Binding a helix and strand edge on a tunicate fatty-acid binding protein

The site on this target, a tunicate protein with a cytosolic fatty-acid binding domain, poses a problem of mixed chemistry. Aromatic and aliphatic side chains on a helix lie beside hydroxyl groups, lysines and backbone amides on loops and strands. A binder must cover the nonpolar surface while supplying partners for the polar groups it buries. All structures and outcomes here are computational predictions, and none comes from an assay.

Target sequence: MALAGKWKLDKNENFDEYMKKVGVGWVLRKAGATVSSTTEITQEGNGIRVNTQSTVKSANVLFVPGVEQDVTTMDGRKVKSTLNGDMNSFIIVEKWDGRETTLKWELVGEEVHLTLTCDEVVCKRTHKRC

Starting design, a 72-residue minibinder: DREERKREKIRQIFENMFKLRKLYAENEGILSRRDKRKVRRLLLQLRIKAYLIAYGDGDDDDFDVDLDDDDQ

Modelled complex:
């Protein structure tokens, strides 16, 4: 399965601007900029588990595709989160306080790309299998 | 091996703490009192996390940093 596996963050483009747009304060932005993370993506039954671990924060969510779920993000937002797609490619939409951000996970060549989009701000995080 | 993984986690935590201390020193003049408290709390929590990895029950003691302040 294309996205299945453990993926270590390799490149992180425009992440500070994305975090500012989402409303993340200075301390967490700098903490996030100084850490590396590993994301494990697995299929569990009809669900997709996305488990991100870092030295500062972690998030481990089992998504049921098409089902809106209550999720607390790594930066502390309490959002309504919906995953659509499958183990080849999926998009997570987070909604809170009348705002929205999208997180697109896709395999590009041998790397996994996470594209974070909030309004006009786009961040790309590139991961290598580990 | 498990001991090597523990040492690597601890090394990463201390590296992150060093980088954060450097950023804090470089920006101290423009940081709010609330942000200064958050940095100090983050550094303390990272030190505690490293201690728990080194001397605790291992991965079951994983602990996320809590930076939620009162907004009073």
């Amino acid at each position: 399965m294309a996205l299945a596996g453990k993926w270590k963050l390799d490149k992180n483009e425009n992440f500070d601007e994305y975090m500012k747009k989402v409303g993340v304060g200075w301390v967490l932005r700098k903490a996030g900029a100084t850490v590396s993370s590993t994301t494990e993506i697995t299929q569990e039954g009809n669900g997709i588990r996305v488990n991100t671990q870092s030295t500062v924060k972690s998030a481990n969510v089992l998504f049921v595709p098409g089902v809106e779920q209550d999720v607390t993000t790594m930066d502390g937002r309490k959002v309504k989160s919906t995953l659509n797609g499958d183990m080849n490619s999926f998009i997570i939409v987070e909604k809170w306080d009348g705002r929205e951000t999208t997180l697109k996970w896709e395999l590009v060549g041998e790397e996994v790309h996470l594209t974070l989009t909030c309004d006009e701000v786009v961040c790309k995080r590139t991961h290598k299998r580990c | 091996d498990r001991e090597e993984r523990k040492r690597e986690k601890i090394r990463q935590i201390f590296e992150n703490m060093f980088k954060l201390r450097k950023l804090y020193a470089e920006n101290e003049g423009i940081l709010s009192r609330r942000d200064k408290r958050k940095v100090r709390r983050l550094l303390l929590q990272l030190r505690i996390k490293a201690y728990l990895i080194a001397y605790g029950d291992g991965d079951d003691d994983d602990f996320d940093v809590d930076l939620d302040d009162d907004d009073q």

The binder meets the site with two helices and their adjoining loops. Every mutation is in the binder, and each design is compared with the incumbent, the best design so far.

1. L67→I ranks lower. In the loop after the second helix, leucine touches target V27 and L28, whereas isoleucine reaches only L28. Both are hydrophobic, so the likely difference is shape: branching nearer the backbone seems less suited to spanning this patch.

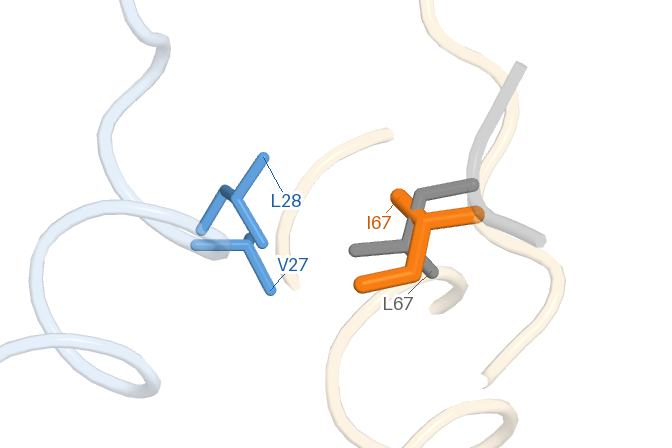
L67→I beside target V27 and L28, with the old side chain gray, the new one orange and target residues blue. In every panel, a dashed line is a polar contact in that particular model; a bond that most other predictions lack is treated as absent in the text.

2. With K38→F, predicted binding is weaker. The lysine, on the second helix, lies against target V27, but the variant has no reliable docked position. A rigid ring may fit poorly where a flexible chain can adapt.

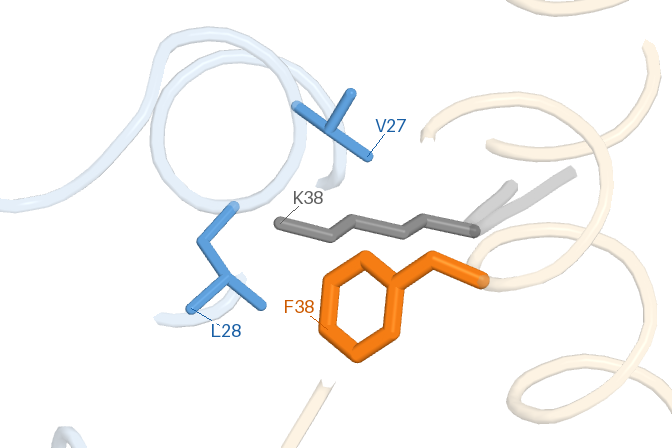
K38→F near target V27 and L28.

3. K19→M leaves predicted binding essentially unchanged. Lysine on the first helix rests against target T34. Methionine only grazes it, while binder L23 gains contact with target W26. The positive charge appears dispensable.

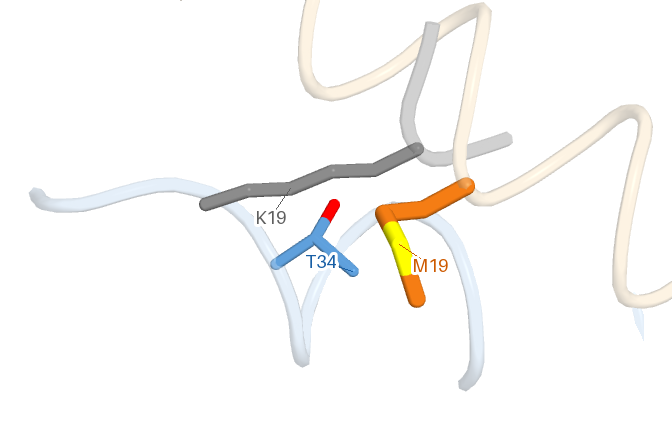
K19→M beside target T34.

4. L31→W ranks far lower. Leucine, in the loop between the helices, sits against target W26, and the variant cannot be placed with confidence. Two tryptophans might in principle stack, but the larger ring may simply lack room here.

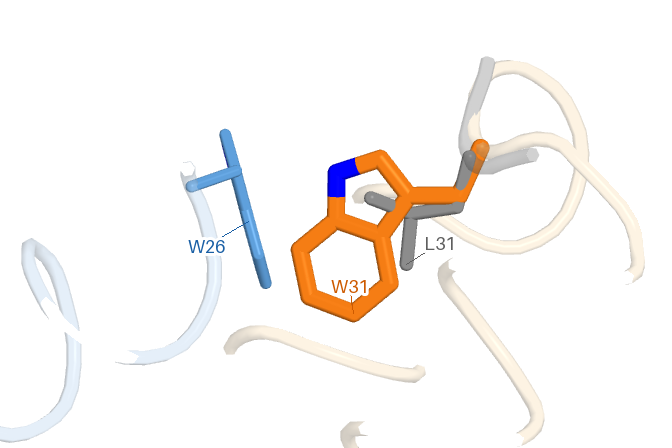
L31→W near target W26, with the variant laid onto the earlier design's pose.

5. Predicted binding is reduced by N16→Q. Asparagine on the first helix touches target V35 and hydrogen-bonds to target T55. With glutamine the binding geometry becomes uncertain. The amide is the same, so the extra methylene probably carries it beyond a suitable position.

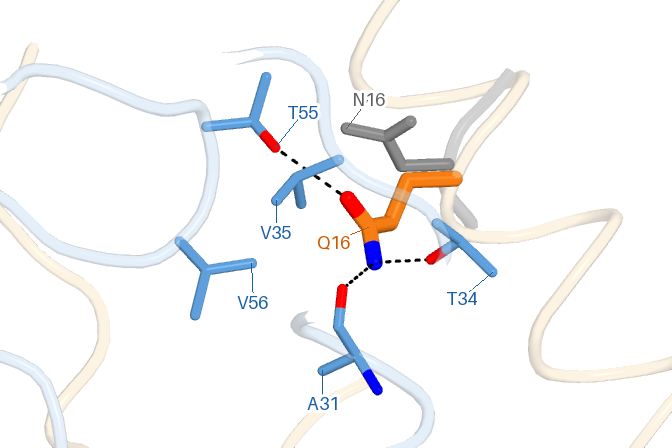
N16→Q among target A31, T34, V35, T55 and V56.

6. K19→Y, K49→E and D64→N together rank far lower. In the incumbent, K19 meets target T34, K49 on the second helix bonds to the backbone of target T55, and loop residue D64 bonds to target S58. No dependable pose emerges for the variant. Glutamate cannot donate a hydrogen bond as lysine does, which could matter, but the loss cannot be assigned to one mutation.

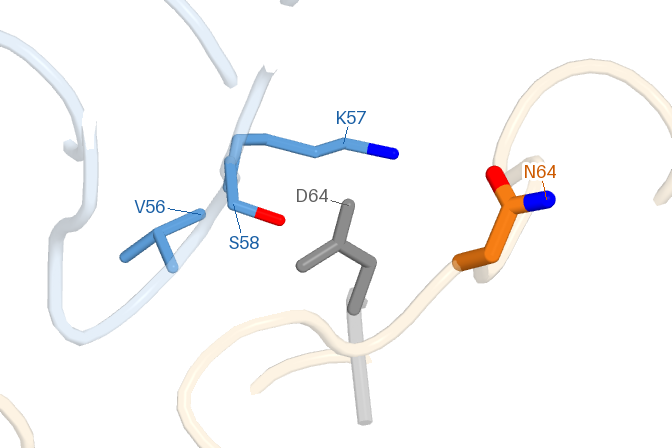
D64→N near target V56, K57 and S58, with the variant laid onto the earlier design's pose.

7. With N16→D, predicted binding is much stronger. Aspartate keeps the contact with target V35 and the hydrogen bond to target T55, lies closer against T55, and adds a bond to the backbone of target S36. Binder Q12 now touches target S36, and binder L20 meets target T34 and V35. A carboxylate is a good acceptor for hydroxyl and backbone NH groups, and aspartate offers one at asparagine's length, avoiding the extra reach that seems to hamper glutamine. This design becomes the incumbent.

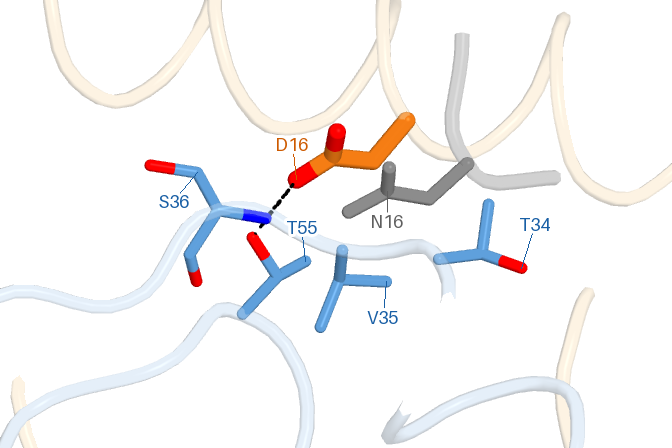
N16→D among target T34, V35, S36 and T55.

8. D35→E, K38→Q and D64→Q together improve predicted binding. On the second helix, E35 and Q38 touch target V27, as their predecessors do. Q64 retains the contact with target K57 and the hydrogen bonds to the side chain and backbone of target S58, and now also nestles against S58. Nearby, the backbone of binder D61 gains bonds to target Q53 and S58. A better-seated loop is a plausible explanation, though no single mutation can be credited. All three pass into the new incumbent, alongside D16.

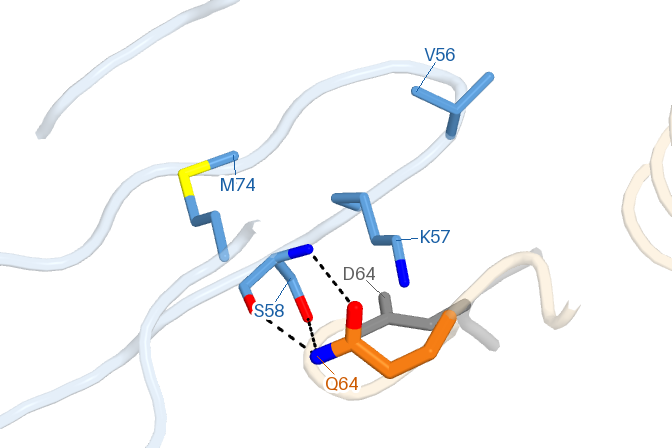
D64→Q with target V56, K57, S58 and M74.

9. The combination of L20→F, F63→M and V65→I ranks lower. On the first helix, L20 covers target A31, T34 and V35, while phenylalanine shifts toward target W26 and K30, keeping only A31 of the old set. Binder Y24 loses its contacts with target W26 and V27. In the loop, M63 lacks the backbone hydrogen bond that F63 makes to target S58, whereas I65 preserves valine's contacts with target V56 and K57. The changes at 20 and 63 look the likelier causes, but they are not separated.

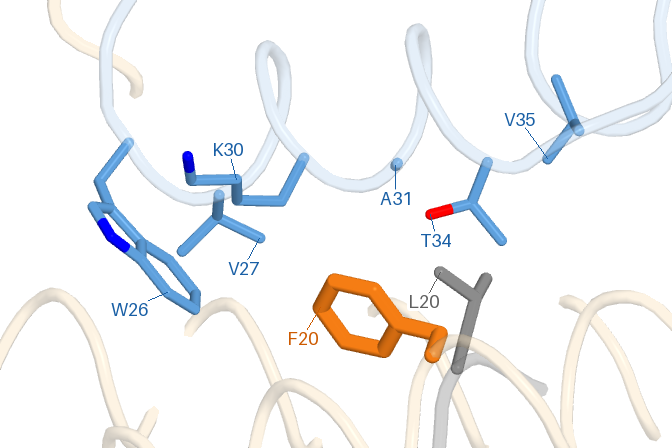
L20→F among target W26, V27, K30, A31, T34 and V35.

10. F63→L alone makes predicted binding much weaker. The backbone bond to target S58 disappears, as do those from binder D61 to target Q53 and S58. Since F63 engages the target through its main chain, the ring presumably acts indirectly, perhaps by holding the loop in a shape that leucine cannot support.

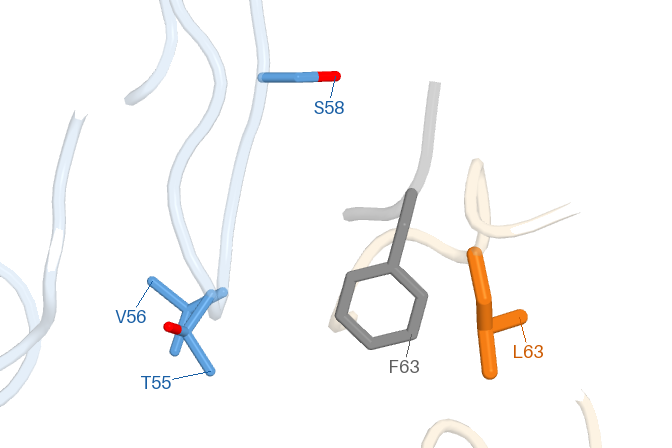
F63→L near target T55, V56 and S58.

11. F63→K ranks far lower. Lysine makes no lasting contact with the target. The disturbance reaches the first helix, where L20 loses target V35, and Y24 loses both target W26 and its bond to the backbone of target V27. With neither a nonpolar nor a charged chain able to substitute, the ring may help position the binder as a whole.

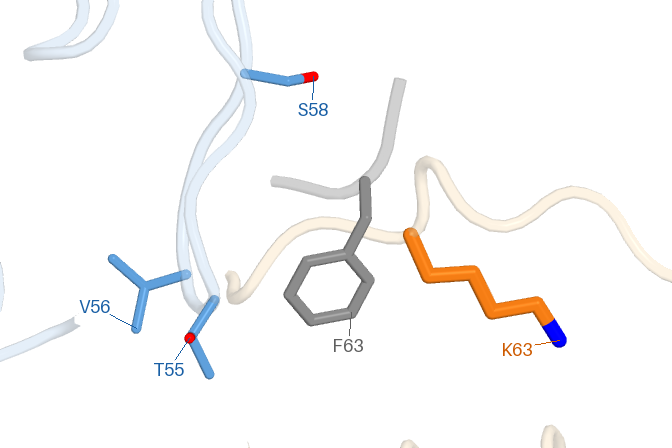
F63→K near target T55, V56 and S58.

12. K6→R ranks level with the incumbent. Neither side chain, early in the first helix, has a persistent contact with the target, and the charge is conserved. The incumbent keeps K6.

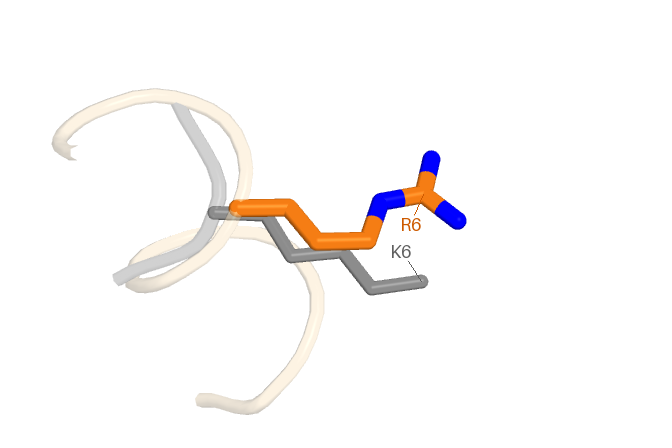
K6→R, with no target residue close enough to be drawn.

13. Predicted binding is about the same with K19→S. The short serine only brushes target T34. Taken with the methionine result, this suggests that lysine's contact there contributes little. The mutation is not carried forward.

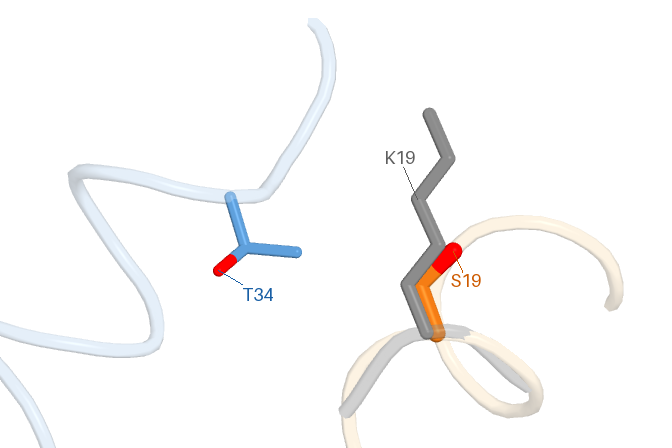
K19→S beside target T34.

14. K19→L, E35→D and F63→A together sharply reduce predicted binding. The original residues meet target T34, V27 and S58, respectively, but the variant's placement is unresolved. Removing the ring at 63 is the likeliest cause, given designs 10 and 11, although the other mutations may contribute.

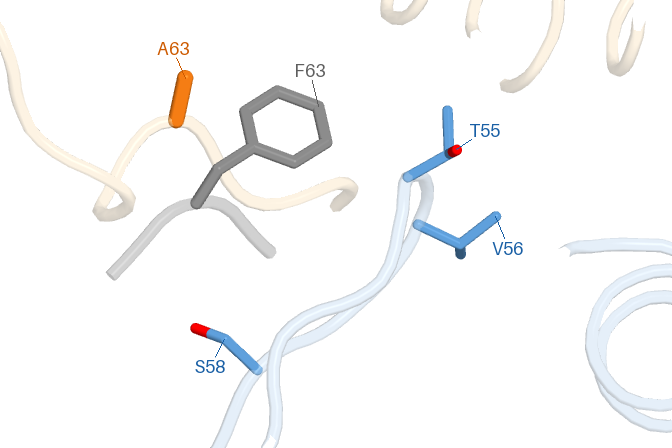
F63→A near target T55, V56 and S58.

15. D16→Q, E35→I and L67→I give a design that ranks far lower. It has no trustworthy pose in which to check the bonds to target S36 and T55 or the packing on target V27 and L28. Q16 and I67 each rank lower when introduced alone into the starting design, so both are suspects, and the effect of I35 remains unknown.

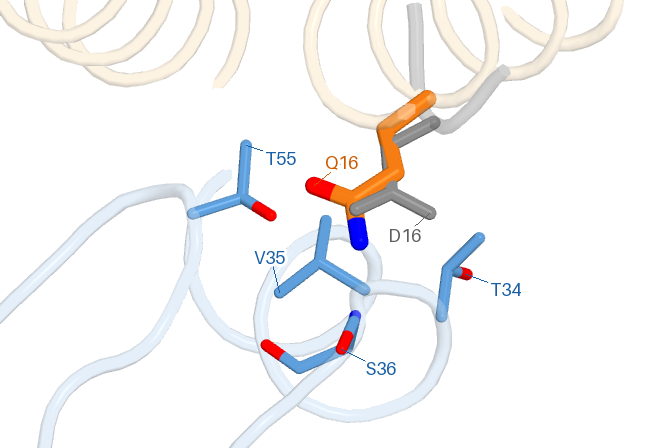
D16→Q near target T34, V35, S36 and T55, with the variant laid onto the earlier design's pose.

16. After V39→A, predicted binding is practically unchanged. Alanine on the second helix still touches target V27, and binder L46 gains contact with target V56. Valine's additional bulk seems unnecessary, but its removal brings no advantage and V39 stays.

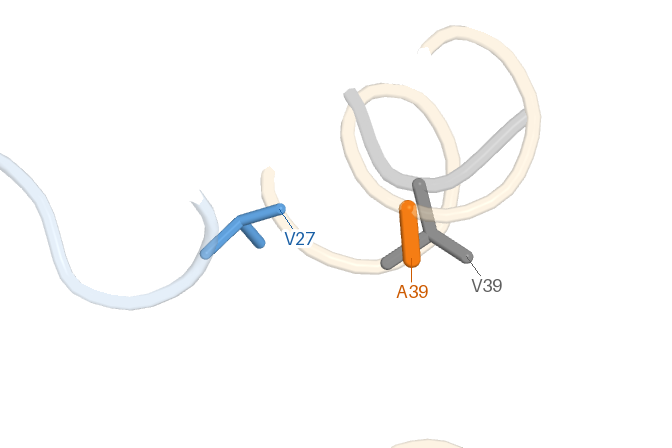
V39→A beside target V27.

The best overall is design 8, which carries N16→D, D35→E, K38→Q and D64→Q. It ranks far higher than the starting design, and its interface is predicted with confidence.

Final sequence: DREERKREKIRQIFEDMFKLRKLYAENEGILSRREKRQVRRLLLQLRIKAYLIAYGDGDDDDFQVDLDDDDQ

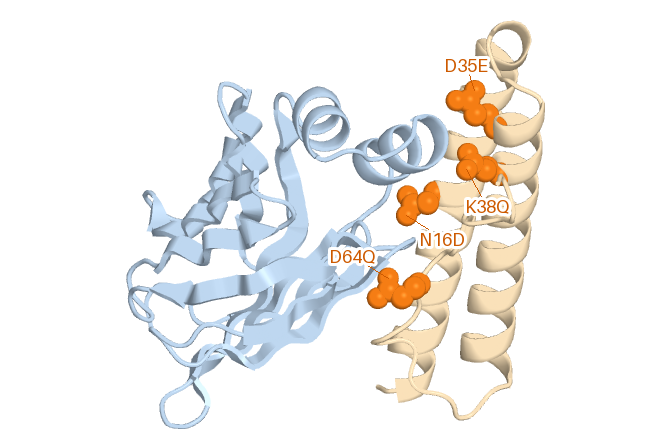
The final complex, with the target pale blue, the binder pale orange and the side chains that differ from the start as orange spheres.

The predictions favor a binder that joins nonpolar packing to closely placed hydrogen bonds. The clearest preference is for a short acceptor at binder position 16, ideally aspartate, facing target S36 and T55. Along the target helix, binder L20, L23, Y24, L31 and L67 cover the surface from W26 to V35, with E35 and Q38 flanking target V27. Binder K49 bonds to the backbone of target S54 and T55, and the binder loop from D61 to V65 bonds to target Q53 and V56 through S58. That loop fares best with phenylalanine at 63 and accommodates glutamine at 64.

Binder positions 6, 19 and 39 tolerate the single substitutions tried. The predictions disfavor glutamine at 16, tryptophan at 31, phenylalanine at 38, isoleucine at 67 and loss of the ring at 63.